# Reading a nanobody interface, one mutation at a time

The target is a DUF3077 domain-containing protein from Acinetobacter, possibly just one domain of it. Its site is a helical surface where acidic side chains lie among polar and hydrophobic ones.

Target sequence: MPNQINKTAANHLEDAQVYLESLESVLLRLYTSYDQCDLSDDKAKAMLSVCEVLANGALEDIESASVKTKLYISAYIDLANGIVVTIDELSDFNLAKGHTAAAIHGLFLVAGQLKESLETAVYAVMKGGAA

Starting nanobody (VHH): QLQLVESGGGLVQAGGSLRLSCTASGFSRRMGWFRQGPGKEREFVASITVRRGYTYYADSVKGRFTISRDNAKNTLYLQMNSLKSEDTAVYYCAASLSLVRFLLAYYGYWGKGTRVTVSS

Predicted complex (target, then binder):
């Protein structure tokens, strides 16, 4: 085995799952804070900034994995990109609470789904990409 | 419709420096530079997000090239230092509506390119 340390496609996908789990947690807290009317605009924007970092981390890891695998993973990239873009758009607008809460809840659900879907990709990559 | 116009290419000796510019007209989320050397595939060089200025570099140019953007001029720059003969290529400005860093398929808008030649 070479002495150099390189992240494998599986390691990248697993790291993306960690980012998505953290993102889920922050999004859930943000959503419940809206529901409880316990959220200032400044606090909401700060929490969305953390969400952006976490989502972008996941996208970057999925993107890096894509060059190391024989598997078709563009759907995961597209969904991760959609999450990042949606957070970015929410950060730019004066937020109406009802629409923002629904969008945050949707992002929470989609982040969880992507995290779970990557499990299949991790398994496939570790098995050598057999269909 | 996004339009991209590159400038600043030319002939430079190895070890020298050159700065490329790209003027953009329209909306994007990420801009970048790609290059195509003689007989080679187009390859990623560097990208930057339009809103927050987050950068990403190909390993081959990291530490030597700097990507930046001037918001007032709507202009993307690539400062190229410590140039090597392998940096000889046509350099393309590119833009994306996505935040994907380096995958060519996600860049939908391209300039016509500017030639950089590095002589020994």
């Amino acid at each position: 085995m070479p002495n150099q340390i390189n992240k494998t496609a599986a390691n990248h996908l697993e790291d993306a799952q960690v980012y998505l789990e953290s993102l889920e947690s922050v999004l859930l807290r943000l959503y419940t804070s809206y529901d409880q009317c316990d959220l200032s605009d400044d606090k909401a924007k700060a929490m969305l900034s953390v969400c952006e970092v976490l989502a972008n981390g996941a996208l970057e890891d999925i993107e890096s994995a894509s060059v190391k695998t024989k598997l078709y993973i563009s759907a995961y990239i597209d969904l991760a990109n959609g999450i990042v873009v949606t957070i970015d758009e929410l950060s730019d607008f004066n937020l109406a609470k009802g629409h923002t809460a629904a969008a945050i809840h949707g992002l929470f659900l989609v982040a969880g789904q992507l995290k779970e879907s990557l499990e299949t990709a991790v398994y496939a990559v570790m098995k050598g990409g057999a269909a | 419709q996004l339009q991209l116009v590159e400038s600043g290419g030319g002939l430079v000796q190895a070890g020298g420096s050159l700065r490329l510019s790209c003027t953009a007209s329209g909306f994007s989320r990420r801009m970048g530079w790609f290059r195509q050397g003689p007989g080679k595939e187009r390859e990623f060089v560097a990208s930057i997000t339009v809103r927050r200025g987050y950068t990403y570099y190909a390993d081959s140019v990291k530490g030597r090239f700097t990507i930046s953007r001037d918001n007032a001029k709507n202009t993307l720059y690539l400062q190229m230092n410590s140039l090597k003969s392998e940096d000889t290529a046509v350099y393309y400005c590119a833009a994306s509506l996505s935040l994907v860093r380096f995958l060519l398929a996600y860049y939908g808008y391209w300039g016509k390119g500017t030639r950089v030649t590095v002589s020994s």

Numbering runs sequentially along each chain and follows no antibody scheme. Every structure and outcome here is a computed prediction, and none comes from an experiment.

At the start, binder Arg29, Arg51 and Arg52 form salt bridges with target acids. Binder residues 100 to 103 gather around target Glu63, while binder Leu99 and Tyr106 rest on target Val84 and Ile77, respectively. Each candidate makes one binder mutation in the reference, the best design so far, and is compared with it.

## The salt bridges and the loop at target Glu63

What happens on changing arginine 52 to serine?

Result: The candidate is predicted to bind far worse. Arginine lies against target Glu52 and pairs with its charge. With short, neutral serine, the nanobody cannot be placed reliably.

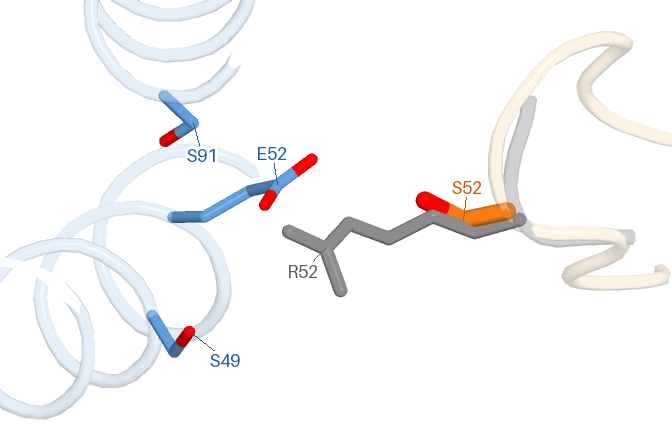
Arginine 52 to serine near target Ser49, Glu52 and Ser91, with the old side chain gray, the new one orange and the target's residues blue. Throughout, dashed lines are the polar contacts of just the one model drawn; only those that persist from model to model count as bonds in the text.

How does phenylalanine 102 to tryptophan fare?

Result: It is far inferior by the score. Phenylalanine touches target Glu63 and Val67, and its backbone hydrogen-bonds to Glu63. The larger ring may not fit, but the modelled complex is too uncertain to tell.

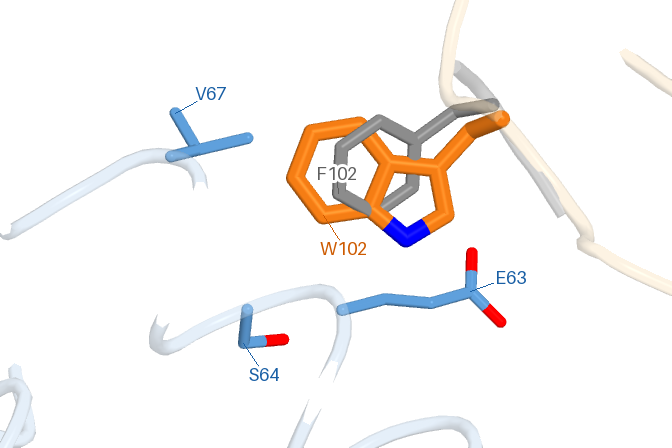
Phenylalanine 102 to tryptophan, with target Glu63, Ser64 and Val67.

What about arginine 29 to histidine?

Result: This is predicted to impair binding severely. Arginine rests on target Val85 and forms a salt bridge with Glu89. Histidine, shorter and mostly uncharged, probably cannot do the same, and no dependable arrangement emerges.

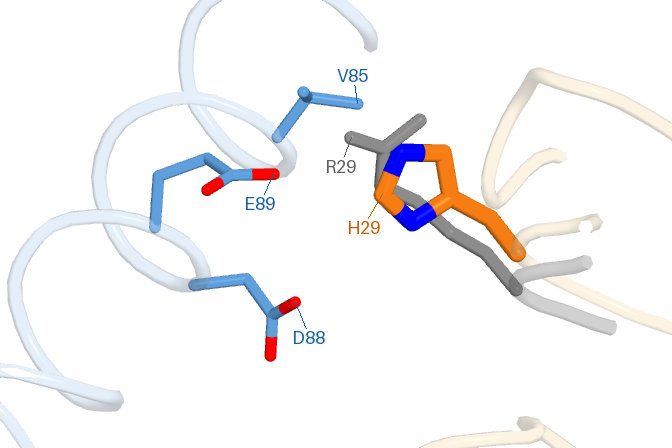
Arginine 29 to histidine, with target Val85, Asp88 and Glu89.

What does phenylalanine 102 to methionine do?

Result: It is predicted to be harmless but no real gain, so the reference stays. Methionine keeps the backbone bond and packing at target Glu63, though not the Val67 contact. A flexible hydrophobic chain can apparently stand in for the ring.

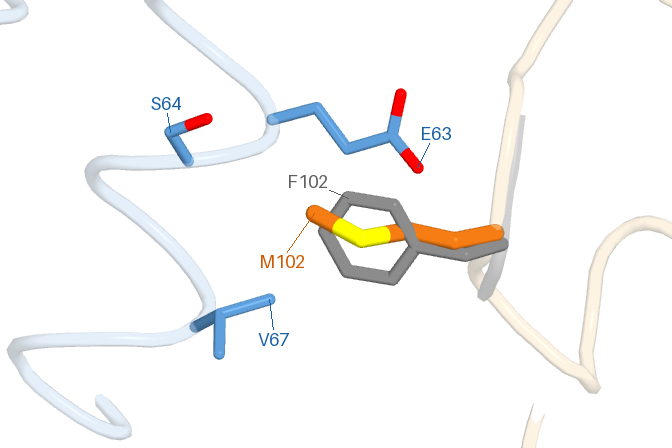
Phenylalanine 102 to methionine, with target Glu63, Ser64 and Val67.

What follows from valine 100 to asparagine?

Result: Predicted binding is far worse. Valine sits against target Glu63, whereas the asparagine candidate has no clear placement. A polar amide may be costly to bury here.

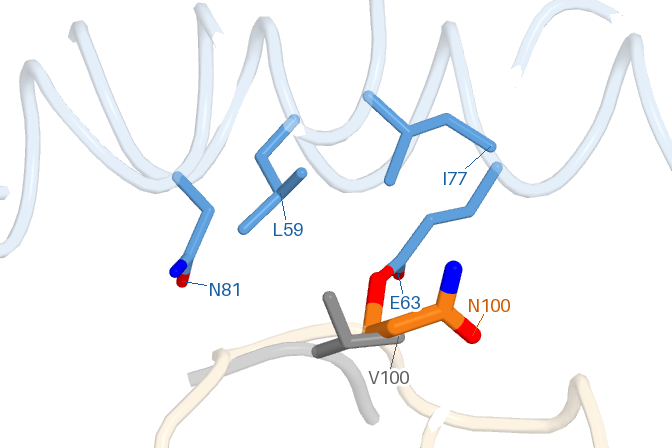
Valine 100 to asparagine, with target Leu59, Glu63, Ile77 and Asn81.

And phenylalanine 102 to lysine?

Result: The mutation is predicted to be very harmful. A charged chain replaces the ring that touches target Glu63 and Val67, and the binding geometry becomes uncertain. A nearby acid does not seem reason enough to add positive charge.

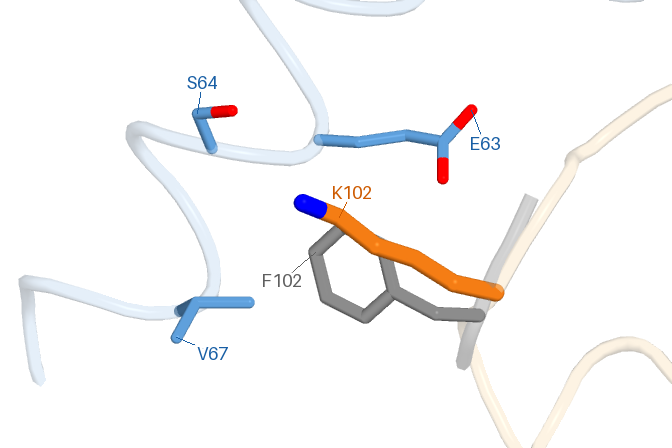
Phenylalanine 102 to lysine, with target Glu63, Ser64 and Val67.

How does phenylalanine 102 to arginine compare with the reference?

Result: It is predicted to bind worse. Arginine keeps the backbone bond to target Glu63 and hydrogen-bonds to Ser64, but binder Arg101 loses its own bond to that serine. The ring's packing also disappears, which may explain the cost.

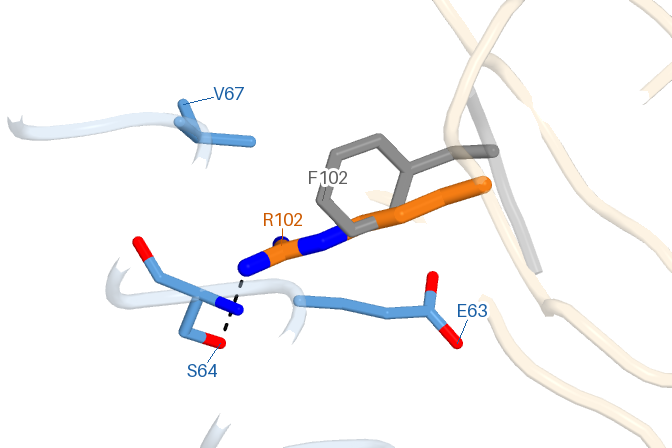
Phenylalanine 102 to arginine, with target Glu63, Ser64 and Val67.

What comes of phenylalanine 102 to glycine?

Result: This candidate is inferior by the score. The backbone bond to target Glu63 survives, but no side chain remains to cover Glu63 and Val67. New packing of binder Tyr106 against target Asp78 apparently does not compensate.

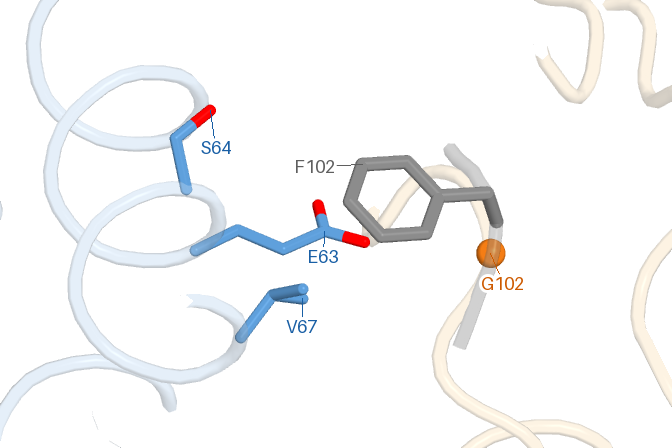
Phenylalanine 102 to glycine, with target Glu63, Ser64 and Val67.

## Target Asp88 and Asp92

What is the effect of arginine 51 to serine?

Result: It is predicted to impair binding. Arginine forms salt bridges with target Asp88 and Asp92, which serine hardly reaches. Binder Arg52 picks up Asp92, but binder Arg101 loses its salt bridge to target Glu63 and its hydrogen bonds to Glu60 and Ser64.

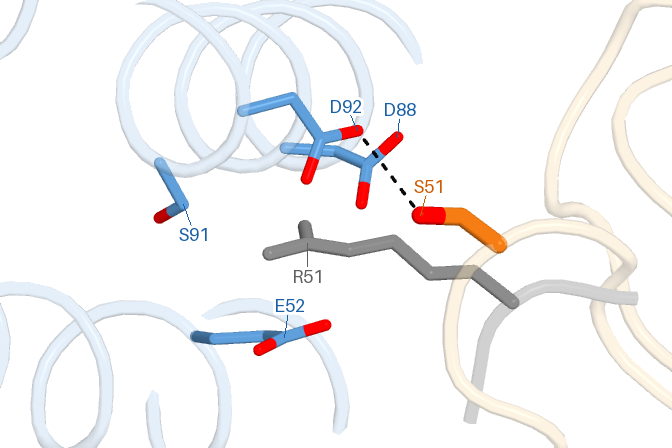
Arginine 51 to serine, with target Asp88, Ser91 and Asp92.

What about arginine 51 to lysine?

Result: The candidate is predicted to bind better and becomes the reference, carrying Lys51 forward. Lysine preserves arginine's contacts with target Asp88 and Asp92 and adds a hydrogen bond to Ser91. Its compact charged tip may suit this cluster better.

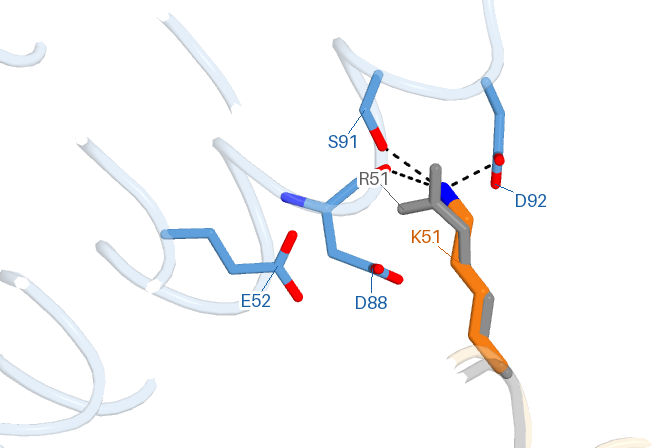
Arginine 51 to lysine, with target Asp88, Ser91 and Asp92.

## The loop's flank and the acidic contacts

How does leucine 97 to isoleucine fare?

Result: Predicted binding is worse. Neither residue holds a consistent contact with the target, yet binder Leu103 loses its backbone bond to target Glu63. Branching closer to the backbone may shift the loop.

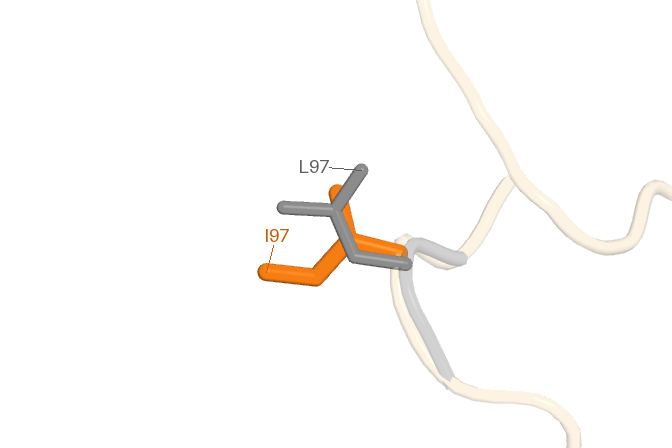
Leucine 97 to isoleucine, with no target residue near enough to draw.

What does arginine 29 to alanine do?

Result: It is far inferior by the score. Alanine lacks the length and charge that engage target Val85 and Glu89, and no trustworthy complex emerges. As with histidine, losing arginine's reach and charge is the likely cause.

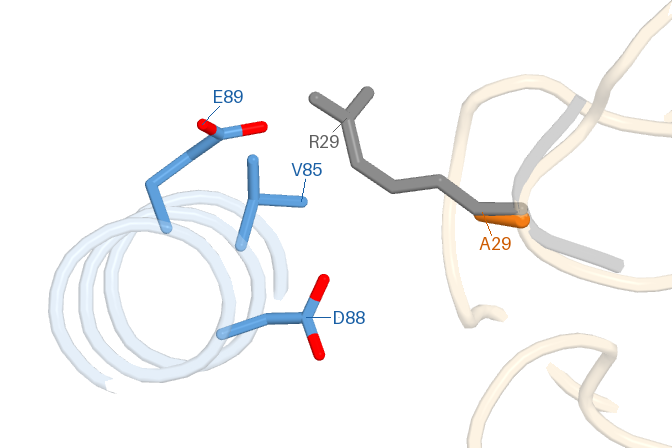
Arginine 29 to alanine, with target Val85, Asp88 and Glu89.

With Lys51 in the binder, what comes of arginine 52 to serine?

Result: Again, it is predicted to bind far worse. The packing and salt bridge at target Glu52 vanish, and serine finds no lasting partner. The neighboring lysine does not appear to cover the loss.

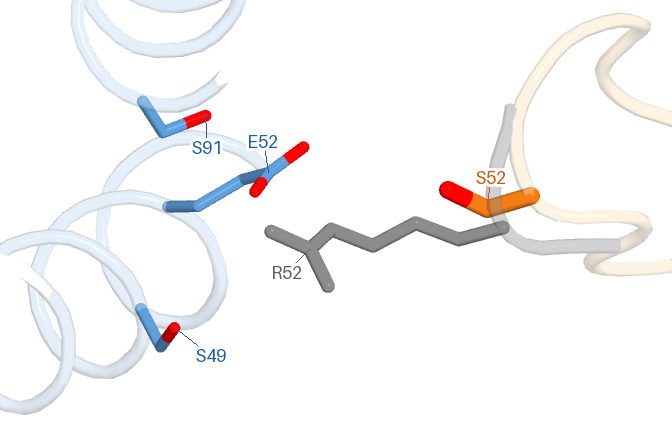
Arginine 52 to serine, with target Ser49, Glu52 and Ser91.

And valine 100 to histidine?

Result: This is predicted to be very harmful. Valine's fit against target Glu63 gives way to an uncertain complex. Together with asparagine, histidine suggests that this position prefers something small and nonpolar.

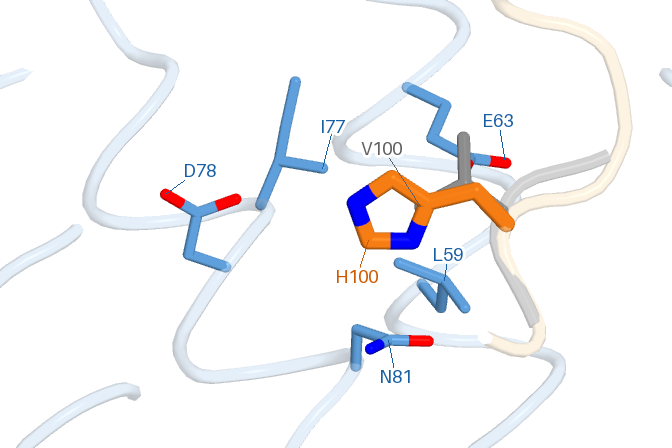
Valine 100 to histidine, with target Leu59, Glu63, Ile77 and Asn81.

## The hydrophobic patches and their polar neighbors

What follows from leucine 99 to phenylalanine?

Result: The candidate is predicted to bind far better, and Phe99 joins Lys51 in the reference. Like leucine, phenylalanine bonds through its backbone to target Asn81 and touches Val84 and Val85, but it also reaches Asp88. The broader packing seems to outweigh two losses: binder Lys51's bond to the target Asp88 backbone, and binder Arg101's salt bridge with target Glu60.

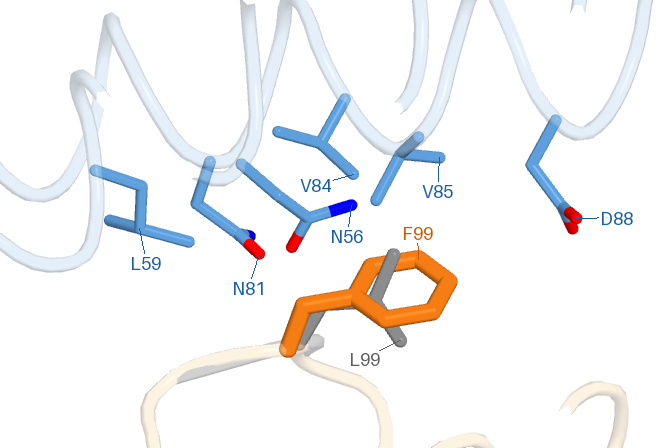
Leucine 99 to phenylalanine, with target Asn81, Val84, Val85 and Asp88.

How does phenylalanine 102 to histidine turn out?

Result: It is predicted to impair binding greatly. Histidine still touches target Glu63 and Val67, but its backbone bond to Glu63 is gone, as are binder Leu103's bond and packing there. Binder Arg29 gains a salt bridge with target Asp88 and binder Arg101 settles against target Glu63, apparently too little to offset the loosened loop.

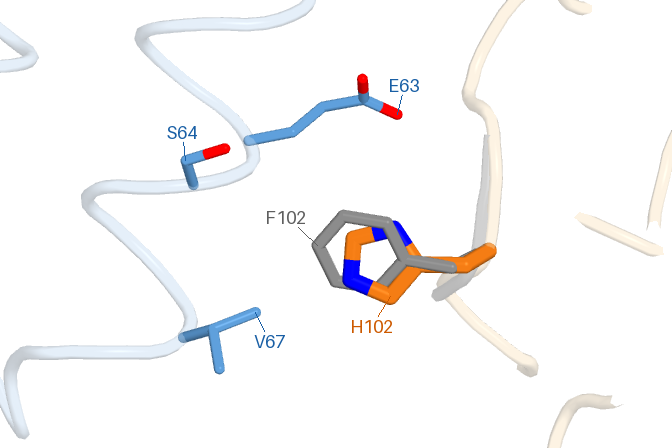
Phenylalanine 102 to histidine, with target Glu63, Ser64 and Val67.

What is the effect of serine 98 to leucine?

Result: The candidate is inferior by the score. Serine only grazes target Asn81, whereas leucine presses against it, and binder Arg29 adds a salt bridge to target Asp88. These gains do not explain the outcome.

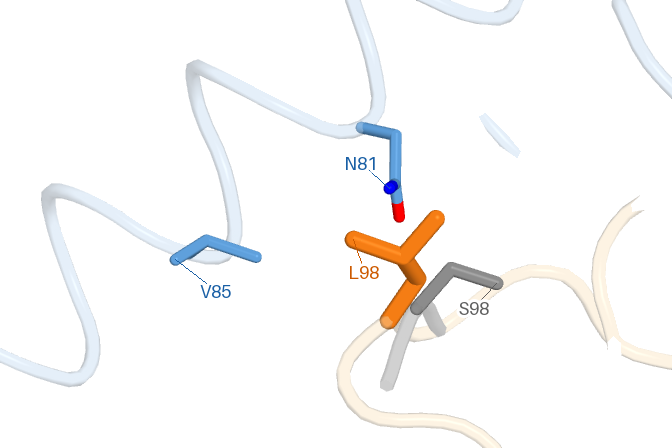
Serine 98 to leucine, with target Asn81 and Val85.

What happens on changing tyrosine 106 to aspartate?

Result: Predicted binding is far worse. Tyrosine lies on target Ile77 and hydrogen-bonds to Asp78. Aspartate gives up both contacts and puts a negative charge near Asp78, which probably repels it.

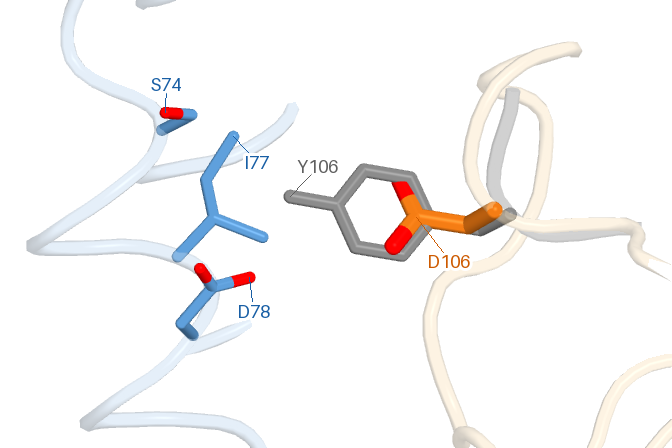
Tyrosine 106 to aspartate, with target Ser74, Ile77 and Asp78.

## The whole interface

The best design combines arginine 51 to lysine with leucine 99 to phenylalanine. It is predicted to bind far better than the start, and its interface is modelled with confidence.

Final sequence: QLQLVESGGGLVQAGGSLRLSCTASGFSRRMGWFRQGPGKEREFVASITVKRGYTYYADSVKGRFTISRDNAKNTLYLQMNSLKSEDTAVYYCAASLSFVRFLLAYYGYWGKGTRVTVSS

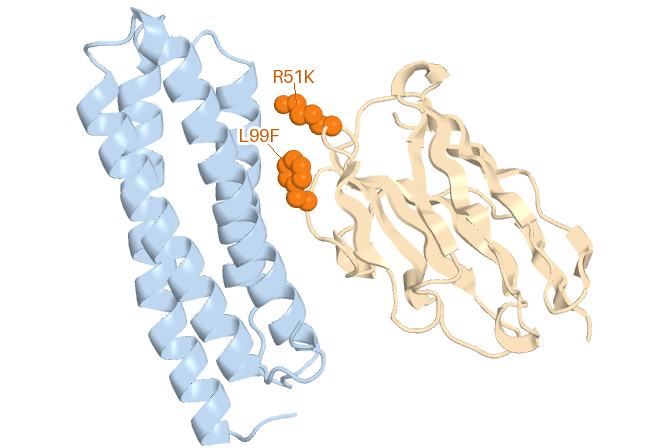
The final complex, with the target pale blue, the binder pale orange and the mutated side chains as orange spheres.

The predictions favor long, positive binder side chains facing the target's acids: Arg29 at Glu89, Arg52 at Glu52, and Lys51 at Asp88 and Asp92. They also favor aromatic rings where hydrophobic and acidic surfaces meet, with binder Phe99 over target Val84, Val85 and Asp88, and binder Tyr106 at target Ile77 and Asp78.

Around target Glu63, the preferred designs keep the backbone bonds of binder residues 101 to 103, a small hydrophobic valine at 100, and phenylalanine or methionine at 102. The predictions argue against shortening the salt-bridging residues to small neutral ones, placing an acid at 106, or putting polar side chains at 100 or 102. Tryptophan and glycine are also poor choices at 102. Even binder Leu97 and Ser98, with little or no direct contact, are favored over the replacements tried.